The target is the YlxR domain-containing protein from Peptococcus, and the sequence used here may represent just one domain of it. The binder was a nanobody (VHH) of 124 residues, numbered sequentially along the chain rather than by an antibody scheme.

Target sequence: MSKKVPVRTCLACGEKFPKRDLMRIVRTPEGDFHLDPSGKMQGRGAYLCKQSTCLANSVLRKRLQASFKTSVDDDQFAHLLEEVSAYVDQQ

Starting nanobody: QVQLQQSGGGLVQAGGSLRLSCAASGRTSITFLMGWFRQAPGKEREFVGGINLALDTPTYADSVRGRFTISRDDAKATVYLQMNSLKPEDTAVYYCATSNRVRVDWSELPKFIWGQGTQVTVSS

Predicted complex (target, then binder):
């Protein structure tokens, strides 16, 4: 009777959530990071839950670097977080 | 909307120390910036120090650099202001401030959400 719901792991906290409750982050070939609300952007994705403790967590940048195997400078990280803030504010 | 709960403050002799706390709460409480301003009687509210939580980058006003230190407890959504070597000139009402923007300039006071204020009095 119950439908199996896809789950993914939050990049920041490492806990599992239904995919629909997470925000997908994609890295472009140019090395920029963007939210992918539609799930249709090409490339490797990582997932982040909407909880404030994950979004402002000091570990997030390090986890992003590890997940995408690249350094993330201040401007790239701040830009992503501005997208996150705008998205969460719309919800 | 995010709400800020301030604690700490009080009366201390010059050379003493105090620690202020500011805890964020609320359903949509993304707090990328958290910091303190202060306002002495008859003066404008001025920046004291703050932290960009996303970038883990503190900033201090020149008048407090080396004496005040900001720390964070992410699990409690709280930041602390440790105030050492206090001077009578530090006497003011201290306000916690927060923003859900990562790149807000600390001089842009209308863009912050404010705590209720706490009195710090440093006697000579």
């Amino acid at each position: 009777m119950s439908k199996k719901v896809p789950v993914r792991t939050c990049l920041a906290c490492g806990e599992k959530f239904p995919k629909r409750d997470l925000m997908r982050i994609v890295r472009t070939p140019e090395g920029d990071f963007h939210l992918d609300p539609s799930g249709k952007m090409q490339g490797r994705g990582a997932y982040l839950c909407k909880q404030s403790t994950c979004l402002a967590n000091s570990v997030l940048r390090k986890r992003l670097q590890a997940s995408f195997k690249t350094s993330v400078d201040d401007d790239q990280f701040a830009h992503l977080l501005e997208e996150v803030s705008a998205y969460v504010d719309q919800q | 909307q995010v709400q800020l709960q301030q604690s700490g403050g009080g009366l201390v002799q010059a050379g003493g120390s105090l620690r202020l706390s500011c805890a964020a709460s609320g359903r949509t409480s993304i707090t990328f910036l958290m910091g303190w301003f202060r306002q002495a009687p008859g003066k404008e509210r001025e920046f004291v120090g703050g932290i960009n939580l996303a970038l883990d980058t503190p900033t201090y006003a020149d008048s407090v650099r080396g004496r005040f230190t900001i720390s964070r407890d992410d699990a409690k959504a709280t930041v602390y202001l440790q105030m050492n070597s206090l001077k009578p000139e530090d006497t003011a009402v201290y306000y916690c401030a927060t923003s859900n923007r990562v790149r807000v300039d600390w001089s842009e006071l209308p863009k912050f959400i404010w705590g209720q204020g706490t009195q710090v009095t440093v006697s000579s």

The site was mostly helical and covered two stretches of the target, Ser52 to Ser58 and Asp74 to Gln91. Its hydrophobic residues included Leu55, Ala56, Phe77, Ala78, Leu81 and Val88, with serines and acidic residues among them. All structures were computed, and every statement about binding rests on a prediction for the interface, not on a measurement. Each candidate was compared with the reference, the best design up to that point.

## Candidate 1: Ile30 to Val

Ile30, in the binder's CDR1, rested against target Leu55 and Val88. Shortening it to Val left the ranking about the same. Val30 kept Leu55 but no longer reached Val88, and two CDR3 backbone hydrogen bonds to target Glu82 disappeared. A smaller branched hydrocarbon seemed adequate, but the reference stayed as it was.

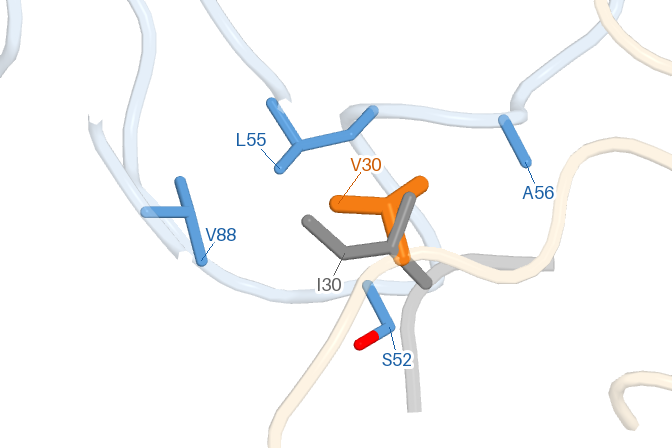
Ile30 to Val near target Leu55 and Val88, with the old side chain in gray, the new one in orange and target residues in blue. Here and below, any dashes link polar atoms that lie close in one sampled model; only those that persist from model to model count as bonds in the text.

## Candidate 2: Val102 to Met

In CDR3, Val102 sat against target Ala78, Leu81 and Glu82, and its backbone hydrogen-bonded to Glu82. The Met candidate came out behind in the prediction. It retained Ala78 and Leu81 but lost both interactions with Glu82, perhaps because a longer, flexible side chain seated the loop differently.

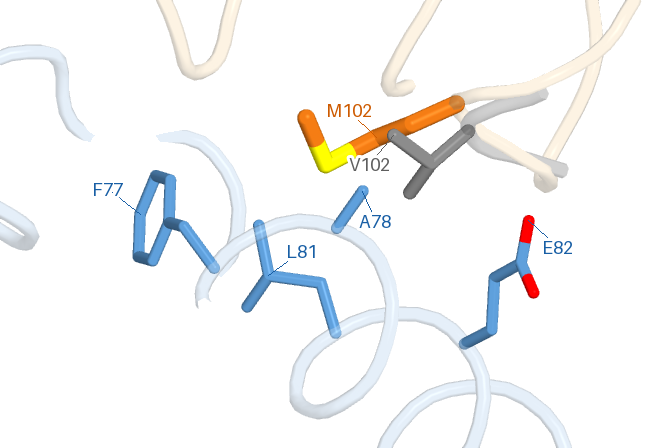
Val102 to Met beside target Ala78, Leu81 and Glu82.

## Candidate 3: Ser29 to Gly

Ser29 in CDR1 only grazed target Ser52. With Gly in its place, predicted binding was essentially unchanged, and the swap was not kept. The faint contact persisted, while binder Ile30 gained target Ser85 and binder Arg103 lost its backbone bond to Glu82. The serine hydroxyl apparently contributed little.

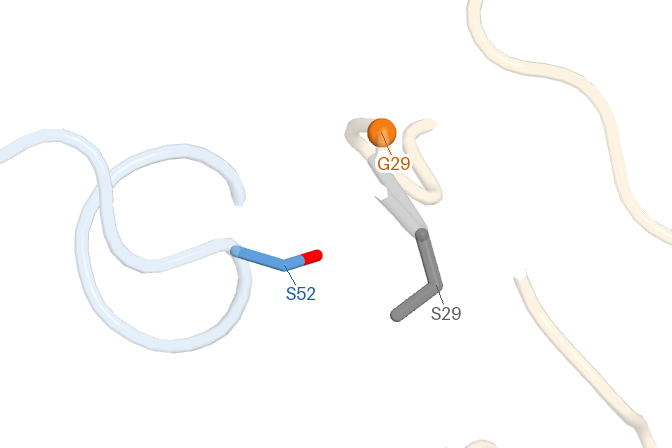
Ser29 to Gly next to target Ser52.

## Candidate 4: Ile30 to Phe and Arg103 to Ile

Binder Ile30 lay on target Leu55 and Val88, while Arg103 in CDR3 touched target Ala78 and made a backbone hydrogen bond to Glu82. The double swap ranked far worse and produced no reliable docking arrangement. Crowding by the ring or the loss of a positive charge near acidic residues could have been responsible, but the two could not be separated.

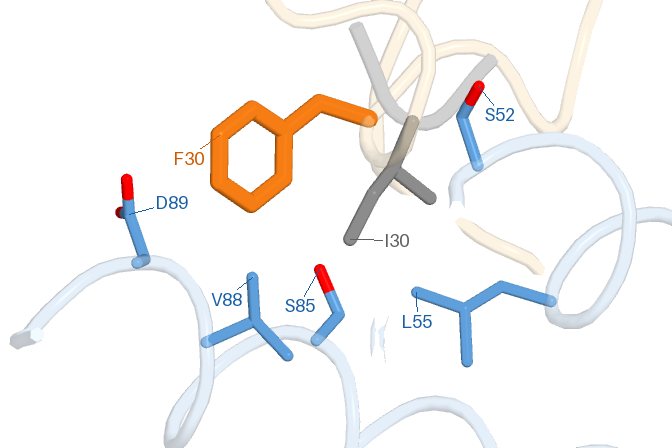
Ile30 to Phe with target Ser52, Leu55, Ser85 and Val88.

## Candidate 5: Ser29 to Thr

This swap added a methyl group to binder Ser29, at its glancing contact with target Ser52. The candidate finished about level in silico and was set aside. Thr29 made a backbone hydrogen bond to Ser52 and binder Ile30 reached target Ser85, but two CDR3 backbone bonds to Glu82 were lost, possibly offsetting those gains.

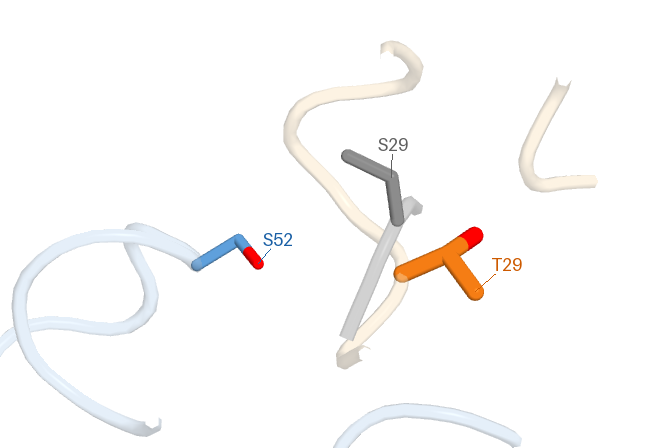
Ser29 to Thr beside target Ser52.

## Candidate 6: Ser29 to Gly and Arg103 to Tyr

Binder Ser29 brushed target Ser52, and binder Arg103 engaged target Ala78 and Glu82. Predicted binding was weaker with the two swaps, and the nanobody could not be placed with confidence. Since Gly29 alone had been neutral, suspicion fell on Tyr103, which removed a positive charge near target Asp75 and Glu82.

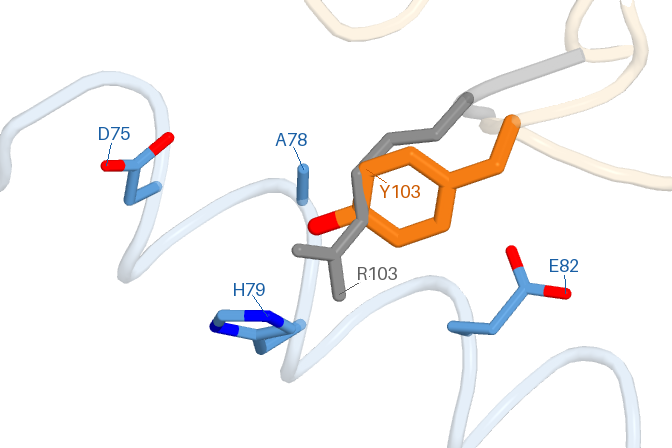
Arg103 to Tyr among target Asp75, Ala78, His79 and Glu82.

## Candidate 7: Ala54 to Ser

Ala54, in the binder's CDR2, lightly touched target Phe77 and Leu81. The modelled interface deteriorated with Ser. The new residue hydrogen-bonded to the backbone of target Leu55 and lay against Phe77, but binder Phe32 lost target Ala56, and binder Asn100 lost its bonds to Ser85 and Asp89. Satisfying a hydroxyl in hydrophobic surroundings may have shifted the binder.

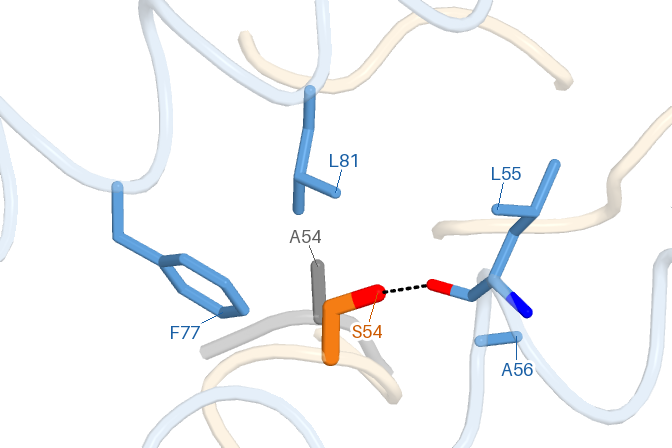
Ala54 to Ser near target Leu55, Phe77 and Leu81.

## Candidate 8: Thr28 to Asn

Thr28 in CDR1 had no consistent contact with the target. The Asn candidate came out ahead in the prediction and became the reference. Asn28 merely skimmed target Val88, and binder Leu55 lost target Phe77, so the contacts did not explain the gain. Asn readily adopts turn conformations and may have suited the loop.

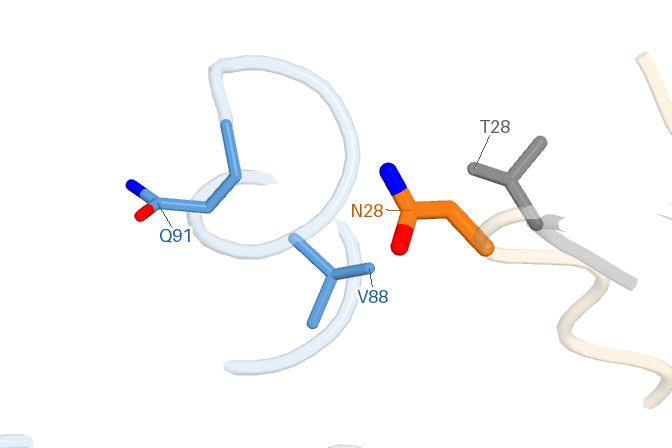
Thr28 to Asn near target Val88 and Gln91.

## Candidate 9: Ser29 to Phe

With Asn28 in place, binder Ser29, still only just touching target Ser52, was replaced by Phe. This candidate ranked better and took over as the reference.

The ring made only light contact with target Ser52 and Val88, but its neighbours gained. Asn28 met target Gln91, Ile30 met Ser52, and the Thr31 backbone hydrogen-bonded to Ser52. A few contacts lapsed, including binder Phe32 with target Leu55. The benefit probably came from repositioning CDR1.

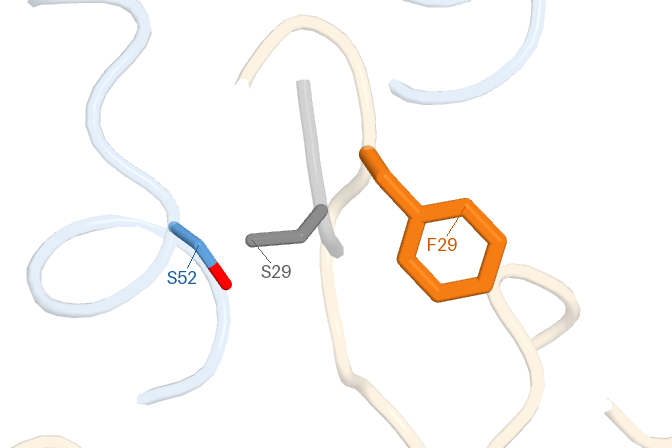
Ser29 to Phe alongside target Ser52.

## Candidate 10: Arg103 to Phe

In the new reference, binder Arg103 formed a salt bridge with target Asp75 in addition to its Ala78 and Glu82 contacts. Phe underperformed in silico. It lay against Ala78, His79 and Glu82, but the salt bridge and backbone bond were gone, as were the recent CDR1 gains. Ring packing seemed a poor substitute for charge pairing here.

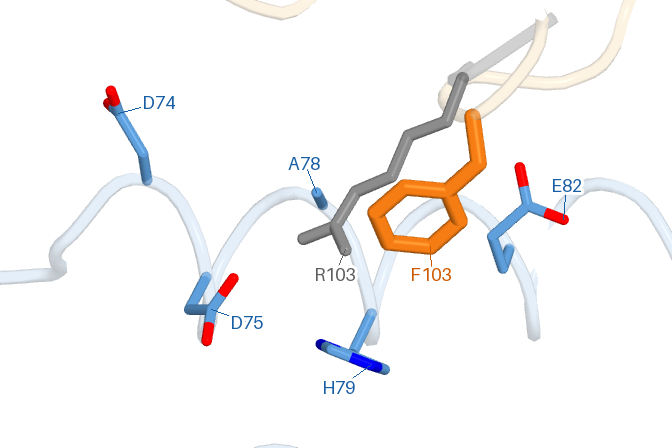
Arg103 to Phe with target Asp75, Ala78, His79 and Glu82.

## Candidate 11: Phe29 to Leu

Binder Phe29 sat at the fringe of target Ser52 and Val88. Exchanging it for Leu made predicted binding much weaker. Leu29 settled against Ser52, while binder Asn28 lost target Gln91 and Ile30 lost Ser52 and Ser85. Hydrophobicity alone was apparently not enough, and the ring's shape may have mattered, though the contacts left the size of the drop unexplained.

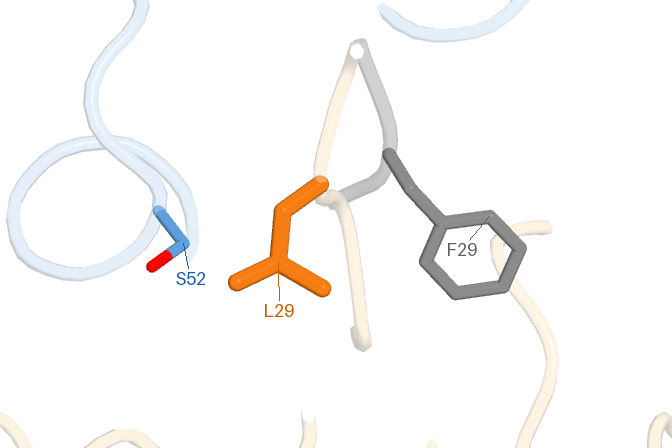
Phe29 to Leu next to target Ser52.

## Candidate 12: Phe32 to Ile

Phe32 in CDR1 spanned target Ala56, Leu81 and Ser85. With Ile there, the modelled interface deteriorated sharply. Ile32 hardly reached Leu81 and Ser85 and missed Ala56, while binder Ile30 and Thr31 lost their interactions with Ser52. The smaller, branched side chain probably could not bridge the two stretches of the site.

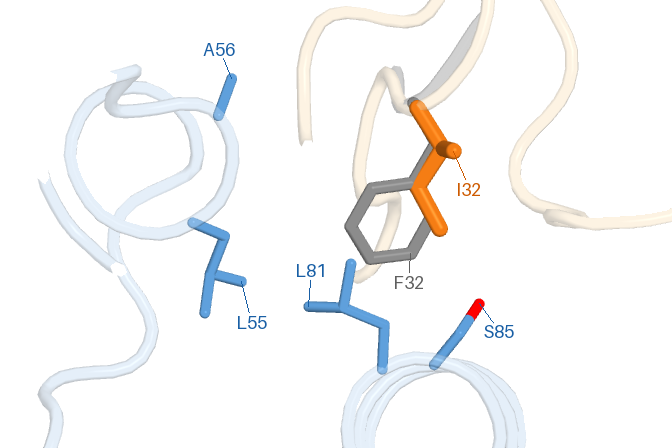
Phe32 to Ile facing target Ala56, Leu81 and Ser85.

## Candidate 13: Asn100 to Asp

Asn100 in CDR3 hydrogen-bonded through its backbone to target Ser85. The Asp version ranked worse. That bond survived, but the new carboxylate lay close to target Asp89, and several CDR1 contacts were lost. As Asn and Asp are nearly the same shape, repulsion between the negative charges was the likely cause.

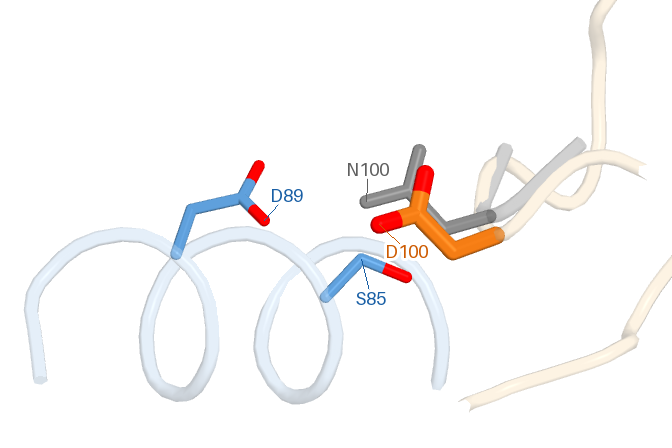
Asn100 to Asp near target Ser85 and Asp89.

## Candidate 14: Val102 to Ile

This swap added one carbon to binder Val102, which was nestled against target Ala78, Leu81 and Glu82. The candidate fell behind in the prediction. Ile102 kept all the local contacts, including the backbone bond, so these offered no explanation. Binder Asn28 lost target Gln91 and Ile30 lost Ser52, suggesting that the extra bulk may have tilted the nanobody.

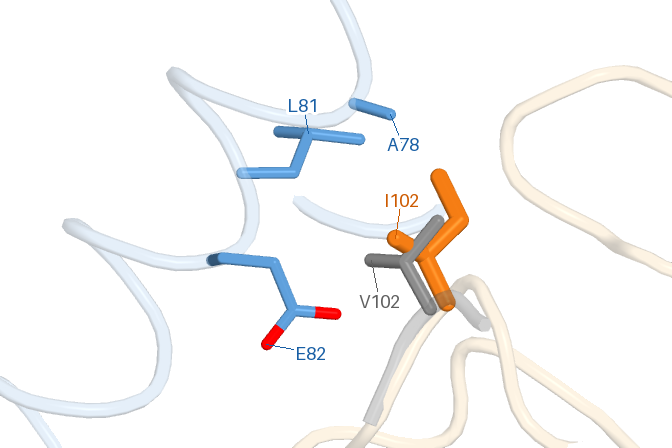
Val102 to Ile against target Ala78, Leu81 and Glu82.

## Candidate 15: Ile30 to Gln

Binder Ile30 by now contacted target Ser52, Leu55, Ser85 and Val88. Gln underperformed by a wide margin in silico. It still touched the last three, but binder Thr31 lost its hydrogen bonds to Ser52. Placing an amide against Leu55 and Val88 probably cost it water without supplying a bonding partner.

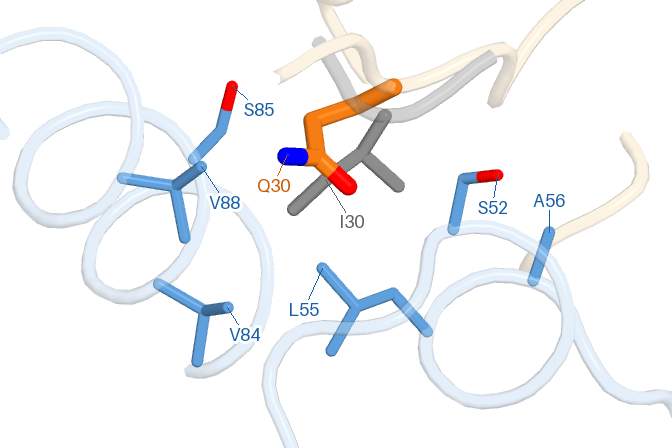
Ile30 to Gln among target Ser52, Leu55, Ser85 and Val88.

## Candidate 16: Val102 to Arg

Arg replaced binder Val102 in its seat on target Ala78, Leu81 and Glu82. Predicted binding was far weaker, with no trustworthy placement of the nanobody. Although Glu82 offered an opposite charge, a long, charged side chain presumably did not fit a spot where even Met and Ile had fared worse than Val.

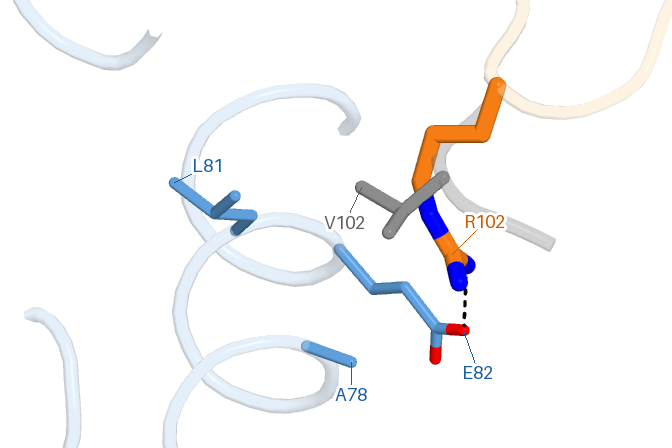
Val102 to Arg with target Ala78, Leu81 and Glu82.

## Candidate 17: Ile30 to Asn

Binder Ile30, lying on target Ser52, Leu55, Ser85 and Val88, was swapped for the shorter amide. The candidate ranked far worse. Asn30 touched and hydrogen-bonded to Ser85 but gave up the other three partners. Together with the Gln and Val results, this suggested that hydrophobic character mattered more here than exact length.

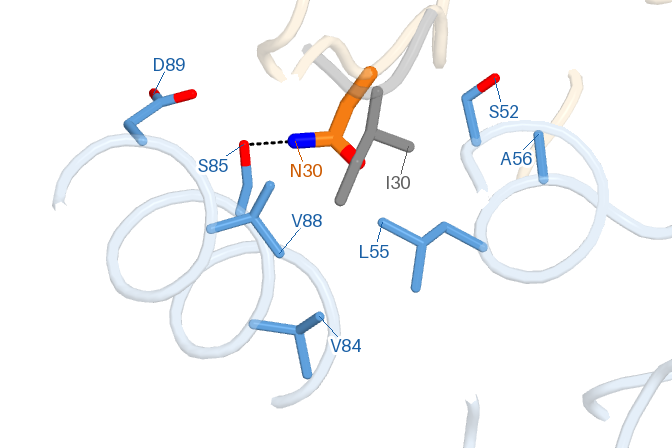
Ile30 to Asn near target Leu55, Ser85 and Val88.

## Candidate 18: Phe32 to Tyr and Arg101 to Trp

Binder Phe32 covered target Ala56, Leu81 and Ser85, and Arg101 in CDR3 formed a salt bridge with target Glu82. The pair of swaps came out well behind in the prediction. Tyr32 kept Ala56 and Leu81 and hydrogen-bonded to the backbone of target Leu55, whereas Trp101 found no lasting contact. The lost salt bridge and the partly buried hydroxyl were both plausible costs, and neither swap was tried alone.

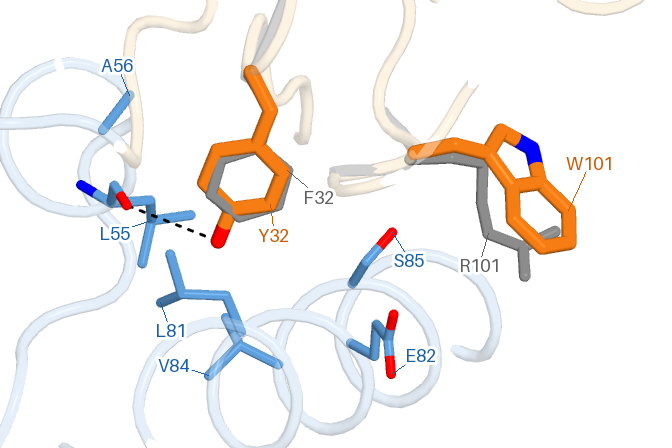
Phe32 to Tyr and Arg101 to Trp with target Leu55, Ala56, Leu81 and Glu82.

## Candidate 19: Thr31 to Pro and Ser99 to Thr

Thr31 in CDR1 hydrogen-bonded to target Ser52 through both backbone and side chain, while Ser99 in CDR3 had no regular target contact. The modelled interface improved, and both swaps were kept.

Pro31 only brushed Ser52 and Ala56, and Thr99 stayed clear of the target. Binder Leu55 gained target Asp74, and framework residues Arg72 and Asp74 gained target Ser58 and Asn57, respectively. Binder Leu53 and Leu55 lost target Ala56 and Phe77. Pro may have stiffened CDR1, or Thr may have steadied CDR3, but neither could be credited separately.

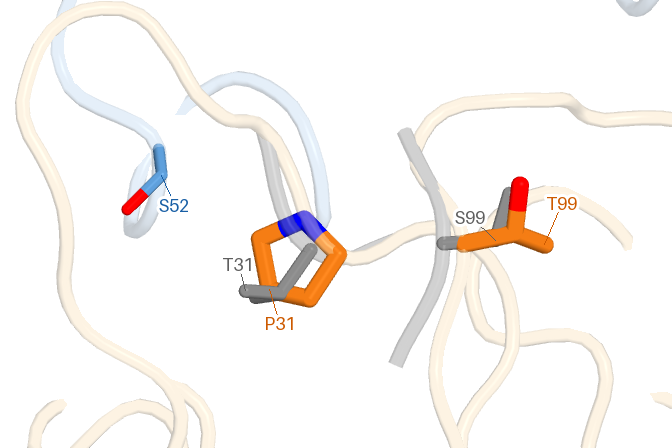
Thr31 to Pro and Ser99 to Thr, shown with target Ser52.

## What the predictions favored

Candidate 19 was the best design overall, carrying Asn28, Phe29, Pro31 and Thr99. It ranked far better than the starting nanobody, and its interface was predicted with confidence.

Final nanobody: QVQLQQSGGGLVQAGGSLRLSCAASGRNFIPFLMGWFRQAPGKEREFVGGINLALDTPTYADSVRGRFTISRDDAKATVYLQMNSLKPEDTAVYYCATTNRVRVDWSELPKFIWGQGTQVTVSS

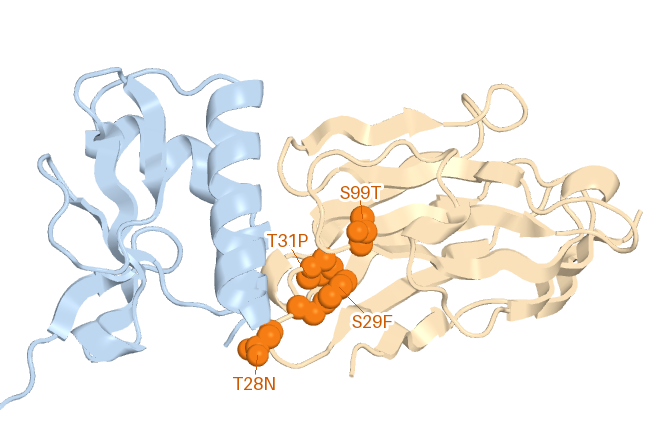
The final complex, with the target in pale blue, the binder in pale orange and side chains that differ from the start as orange spheres.

The predictions favored a hydrophobic center made of three binder residues. Position 30 needed a branched hydrocarbon, Ile or Val, against target Leu55. Position 32 did best with the Phe ring across Ala56 and Leu81, and position 102 with a compact Val on Ala78, Leu81 and Glu82.

Around that center, they favored binder Arg101 and Arg103 paired with target Glu82 and Asp75, and an uncharged Asn100 near Asp89. Framework Arg72 and Asp74 anchored the other side through hydrogen bonds to target Ala56 and Ser58. The gains came from swaps at the margins, notably Phe29 and Asn28, the latter ultimately touching target Val88 and Gln91 and bonding to the Gln91 backbone.

The changes to avoid, by these predictions, were amides at binder position 30, Ile at 32, Ser at 54, a negative charge at 100, anything larger than Val at 102, aromatics in place of Arg103, and Leu in place of Phe29. An added hydrogen bond was no guarantee of a better ranking, particularly when it came at the expense of existing packing.